The target is the DUF4219 domain-containing protein from Ophiobolus disseminans.

Target sequence: MASSSALDDQVVSRASVILENQSDWKLWYSMKKQFATVKGVWEYCDPSTTKQPPTVDDEPLDTDSEGKWRKWEIKTNAQRSTLKAIGEVNLEIMRTVARSKLHLIADLLWRC

Starting minibinder sequence: SALTQAKLDIAAIKAKFIILLAQFGNPDVEEYSEEQQAEVERQRQQVIKDYKKEVRKILEAAQ

All structures here are modeled, and every effect on binding is a prediction drawn from them, not a measurement.

Design 1, D9K/I18L, is a predicted gain for binding over the starting sequence. In the binder's first helix, I18 touches target I93 and L108, whereas L18 also reaches N90, M94 and I105. Leucine branches farther from the backbone, which may suit this largely nonpolar patch. Position 9 only grazes the target before and after, so L18 is the likelier contributor, although the edits are not tested separately. Both are carried forward as the reference.

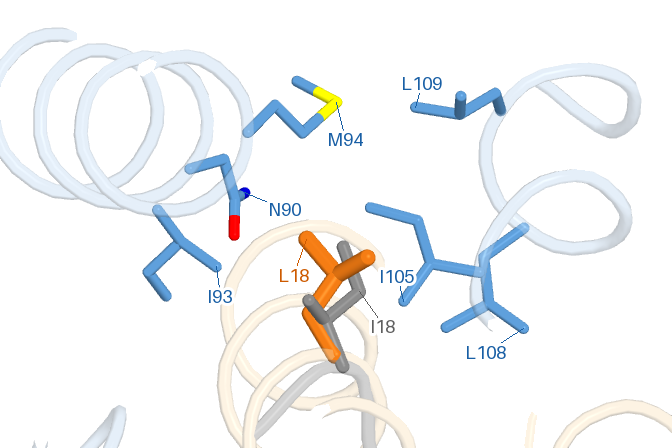
I18L beside target N90, I93, M94, I105 and L108, with the old side chain gray, the new one orange and target residues blue. The close-ups each come from a single predicted structure, whose polar contacts are dashed; the text goes by what most predictions agree on, which may be fewer bonds.

Design 2 carries Y32L/Y51F, and the modeled complex suggests much tighter binding than for the reference. In the second helix, Y51 rests against target L108; F51 keeps that contact and adds W110. Removing the hydroxyl may let the ring settle between these hydrophobic side chains. Loop position 32 makes no lasting target contact in either form, but nearby binder D28 now meets target N21 and hydrogen-bonds with Q22, so either edit could contribute. This design becomes the reference.

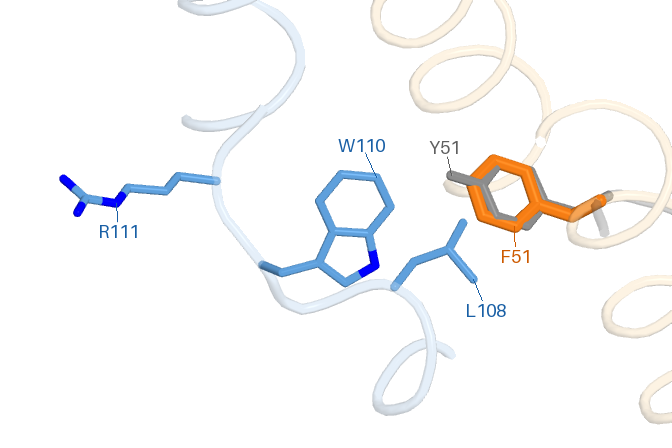
Y51F with target L108, W110 and R111.

For design 3, the model says Q5M/I19Y greatly weakens the interface. Binder Q5 lies against target T55 and hydrogen-bonds to the V56 backbone, while binder I19 sits among target Y29, W42, P47 and I93. Neither replacement holds a contact, and the binder shifts. Methionine lacks the amide for that bond, and tyrosine may be too large for the pocket. The reference is retained.

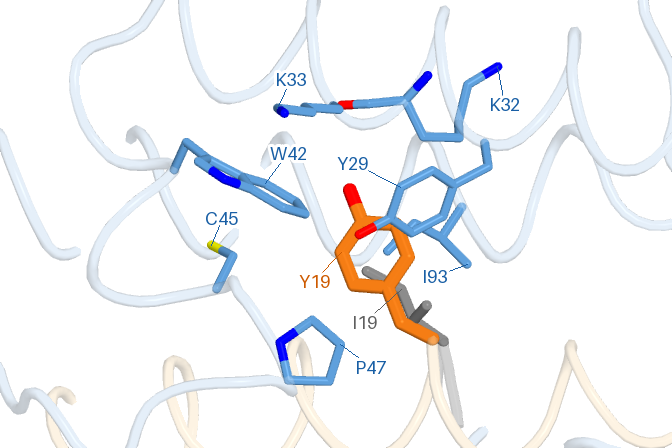
I19Y with target Y29, W42, P47 and I93.

In design 4, the Q23F/I48G substitutions sharply reduce predicted affinity. Binder position 23 touches target W25 with either side chain, but glycine at 48 almost abandons target D107. Binder K52 gains a salt bridge to D107, while the binder loop loses contacts with target N21 and Q22. Glycine may both leave a gap and destabilize the second helix. Neither edit is kept.

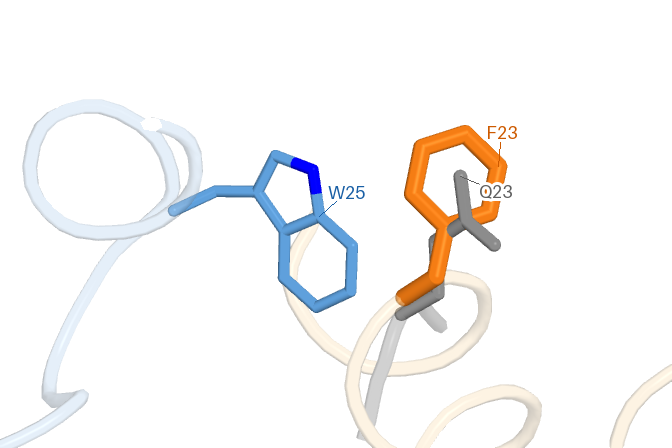
Q23F with target W25.

Design 5, L21I/E31N, is a large predicted loss for binding. Binder I21 meets target I105 and L108 just as leucine does, and loop position 31 gives up only a glancing contact with target Q22. These local changes explain little. Nearby, binder K14 loses target L108 and binder L18 loses M94, perhaps because the β-branched isoleucine alters how the helix sits. The reference stands.

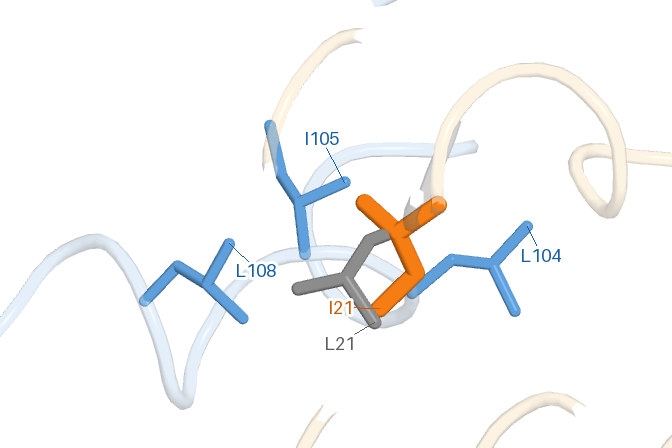
L21I with target L104, I105 and L108.

For design 6, the modeled complex suggests that Q5D/L8Y loosens binding. Binder D5 hydrogen-bonds to target Q79 in place of the V56 backbone. Binder Y8 keeps the leucine's contacts with target P53, Q79, T82 and L83 and adds I86, but binder T4 and K7 lose Q79 and L83, respectively. The larger ring may push the start of the helix away. Both edits are dropped.

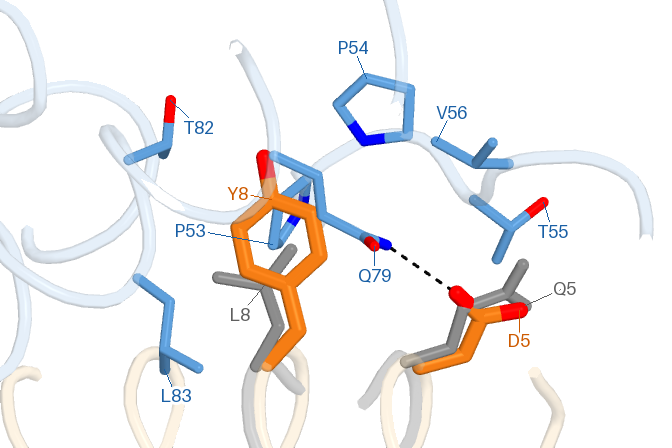
L8Y and Q5D with target P53, T55, V56, Q79, T82 and L83.

The model says design 7, K9R/F51Q, has a much weaker interface. Binder R9 turns a marginal contact with target Q52 into a hydrogen bond. Binder Q51, however, retains only target L108 and lets go of W110, and binder K16 loses hydrogen bonds to target D46 and T49. A polar amide is probably a poor substitute for the phenyl ring here. The reference is unchanged.

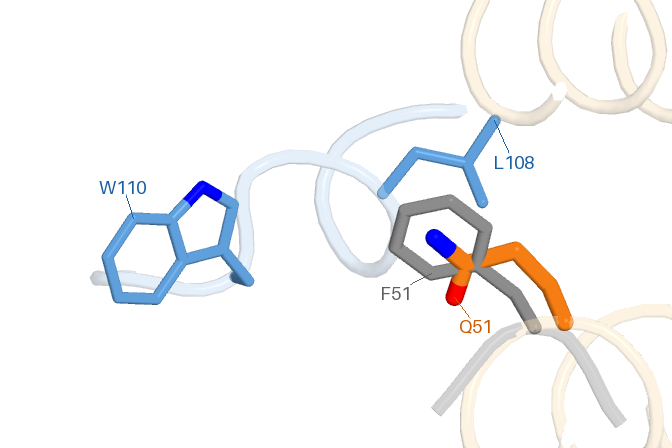
F51Q with target L108 and W110.

The A12M/L21M substitutions of design 8 greatly reduce predicted affinity. Binder M12 adds target Q52 to the alanine's contacts with Y44 and P53, while binder M21 keeps target L108 but loses I105. Binder K16 again loses bonds to target D46 and T49. The long side chain at 12 may crowd that target loop, and flexible methionine may fill position 21 less snugly than leucine. Neither is adopted.

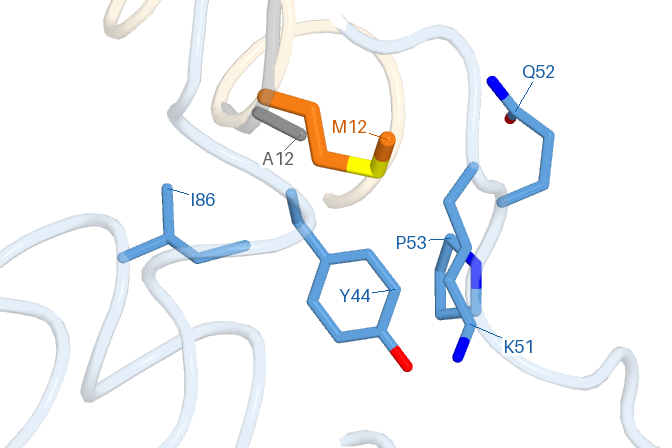
A12M with target Y44, Q52 and P53.

Design 9, K16V/F51A, is predicted to be a major loss for binding. In the reference, binder K16 runs along target C45, D46 and P47 and hydrogen-bonds to D46 and T49. Valine cannot make such side-chain bonds, and binder A51 no longer reaches target L108 or W110. The binder adopts a different pose, with V16 against target I93, I105 and L108, plausibly because both anchors are gone. The reference is kept.

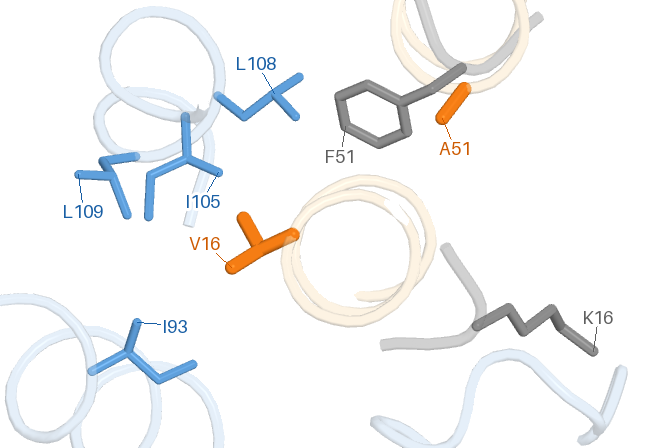
K16V and F51A, with the old binder laid onto the new pose, near target I93, I105, L108 and L109.

Design 10 carries A11I/F24M, which loosens binding in the modeled complex. Binder I11 preserves the alanine's contact with target I86 and its backbone hydrogen bond to N90, and adds L83. Binder M24 loses the phenylalanine's faint contact with target L104. Binder T4, A12 and K14 also lose contacts, suggesting that bulk at 11 holds the helix off the surface. The edits are discarded.

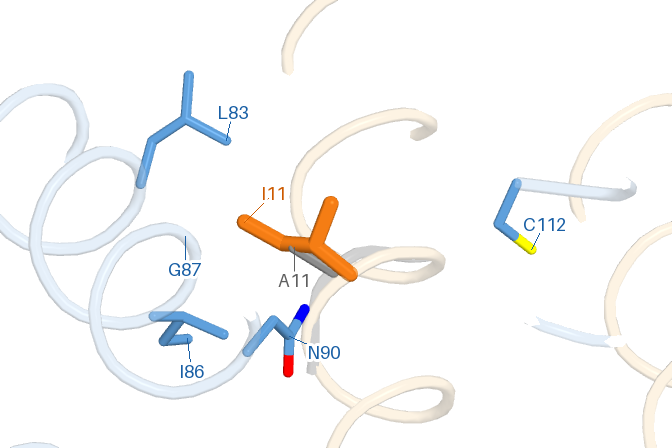
A11I with target L83, I86 and N90.

For design 11, the model says R44L/F51V severely weakens the interface. Binder R44 lies against target L104 and hydrogen-bonds to the backbone of H103 and L104, and binder F51 contacts target L108 and W110. Neither replacement stays in touch with the target. Leucine has no side-chain donor and valine is short, so the second helix probably loses much of its grip. The reference remains.

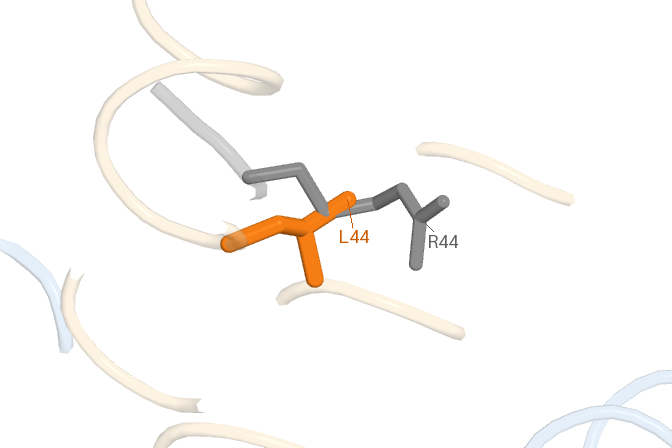
R44L, with the old binder laid onto the new pose and no target residue close enough to be drawn.

In design 12, the A15T/K16V substitutions markedly reduce predicted affinity. Binder T15 still touches target C45 but lacks the alanine's backbone hydrogen bond to N90. Binder V16 keeps target C45 and P47 without the lysine's bonds to D46 and T49, and the pose shifts. Adjacent β-branched residues may sit poorly in the helix, compounding the loss of polar anchoring. Neither edit is retained.

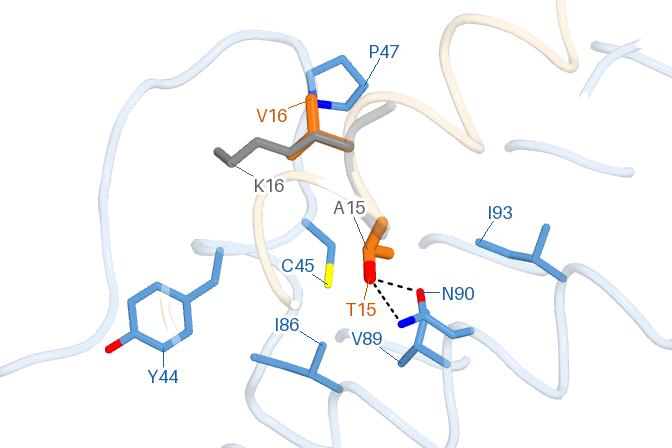
K16V and A15T with target C45, P47, I86 and N90.

Design 13, L8A/A15V, is a heavy predicted loss for binding. Binder A8 keeps target P53 and L83 but falls short of Q79 and T82. Binder V15 adds target V89 to its contact with C45, yet, like threonine, forfeits the backbone hydrogen bond to N90. The pair probably underfills one site and overfills the other. The reference holds.

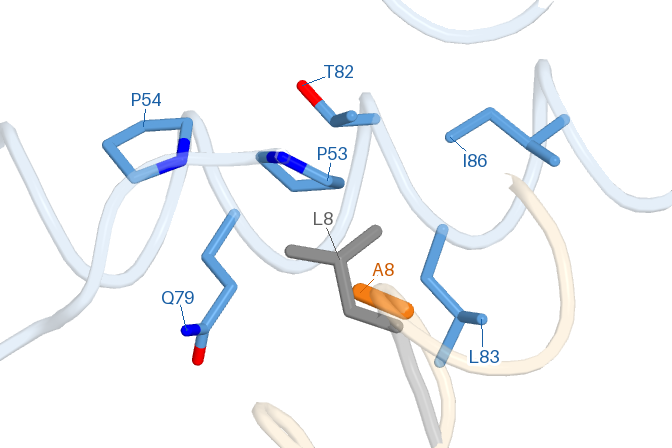
L8A with target P53, Q79, T82 and L83.

For design 14, the modeled complex suggests that Q23L/G25I loosens binding. Binder L23 stays against target W25. At the end of the first helix, binder G25 only brushes target L104, whereas isoleucine engages target L19, V97, K101 and L104. Binder K14, L18 and D28 lose contacts, however, possibly because the helix end needs glycine's conformational freedom. The edits are not kept.

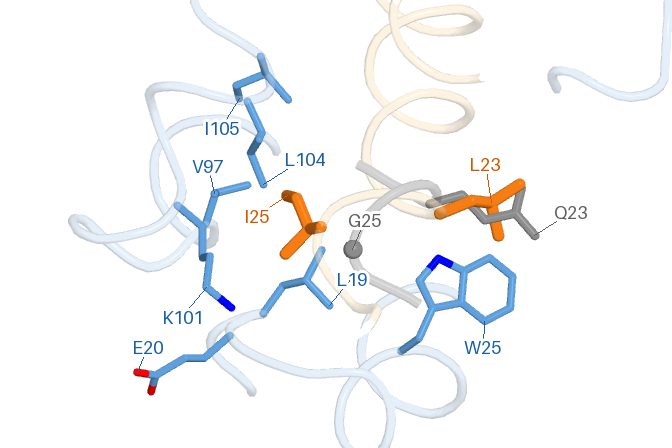
G25I and Q23L with target L19, W25, V97, K101 and L104.

The model says design 15, K7E/A22L, leaves the interface about as strong as in the reference. Binder position 7 touches target L83 with either charge. Binder A22 meets only target W28, while leucine also reaches target L19, W25, V97, L104 and I105. This hydrophobic site evidently has room, but the added contacts bring no clear net benefit, and opposing effects of the two edits cannot be excluded. The reference is not replaced.

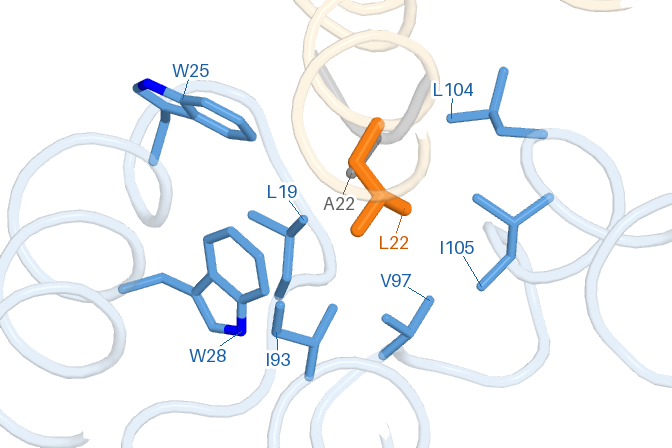
A22L with target L19, W25, W28, V97, L104 and I105.

The K14R/I48S substitutions of design 16 strongly reduce predicted affinity. Binder R14 retains target N90 and the hydrogen bond to the L108 backbone, but loses the lysine's packing against L108 and its bond to the W110 backbone. Binder S48 still touches target D107, though the binder loop loses contacts with N21 and Q22, as it does with Q23F/I48G. The broad guanidinium group, the smaller side chain at 48, or both may be responsible. Both edits are set aside.

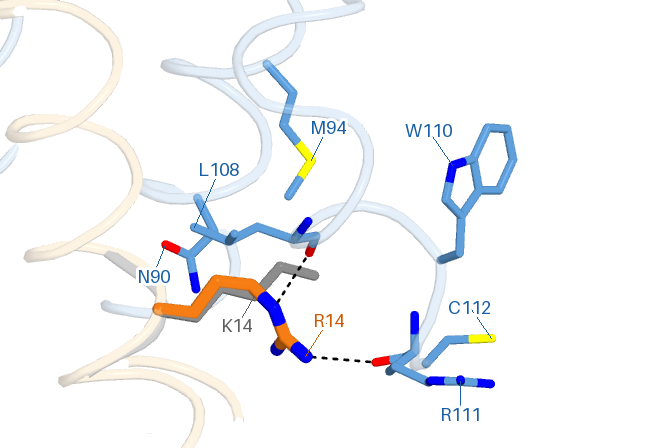
K14R with target N90, L108 and W110.

Design 17, K7R/L18V, is a large predicted loss for binding. Binder R7 has only a tenuous contact with target L83, which lysine touches steadily. Binder V18 keeps target I93, I105 and L108 but loses N90 and M94, the same residues that the starting isoleucine misses. This is consistent with the site preferring leucine's shape, although R7 may share the cost. The reference is retained.

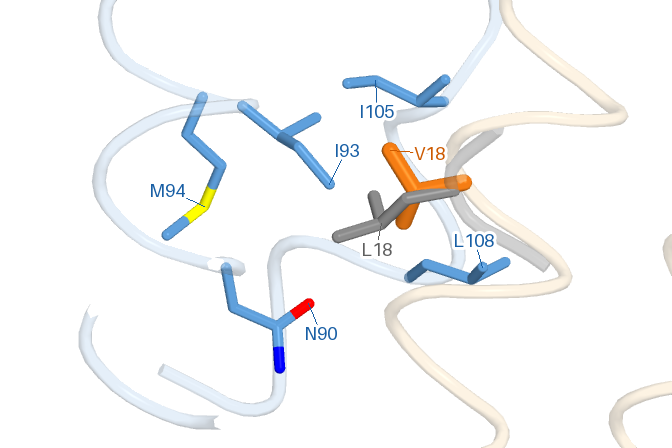
L18V with target N90, I93, M94, I105 and L108.

The best overall is design 2, which carries D9K/I18L/Y32L/Y51F and is predicted to bind far better than the start, with a confidently modeled interface.

Final sequence: SALTQAKLKIAAIKAKFLILLAQFGNPDVEELSEEQQAEVERQRQQVIKDFKKEVRKILEAAQ

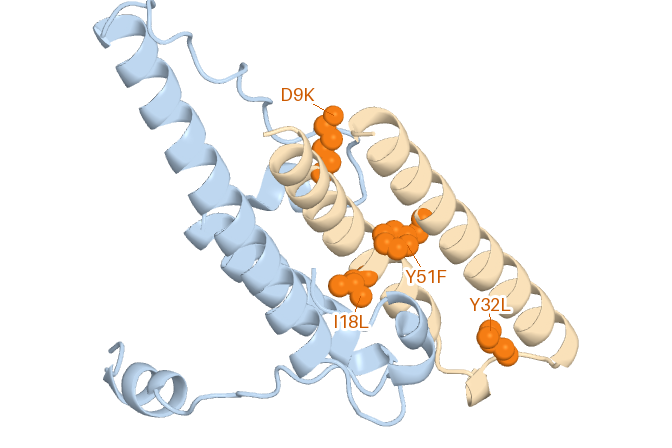
The whole final complex, with the target pale blue, the binder pale orange and side chains that differ from the start as orange spheres.

Because the edits come in pairs, the preferences at single positions are inferences. The predictions favor a first helix bearing well-fitted aliphatic side chains: L8 against target P53, Q79, T82 and L83; L18 and L21 on the patch around target I105 and L108; and I19 among target Y29, W42, P47 and I93. Between them, alanines at binder positions 11, 12 and 15 appear to allow close approach, including backbone hydrogen bonds to target N90. The second helix is best served by F51 against target L108 and W110, with I48 beside target D107.

The favored polar anchors are long side chains that reach the target backbone: binder Q5 to V56, K14 to L108 and W110, K16 to D46 and T49, and R44 to H103 and L104. Binder positions 7 and 22 appear to tolerate glutamate and leucine, at least together. The predictions argue against enlarging binder positions 11, 12, 15 and 25, placing tyrosine at 8 or 19, shrinking 8, 18, 48 or 51, and replacing the polar anchors with hydrophobic residues. They give little reward for extra contacts at one site when established contacts are lost elsewhere.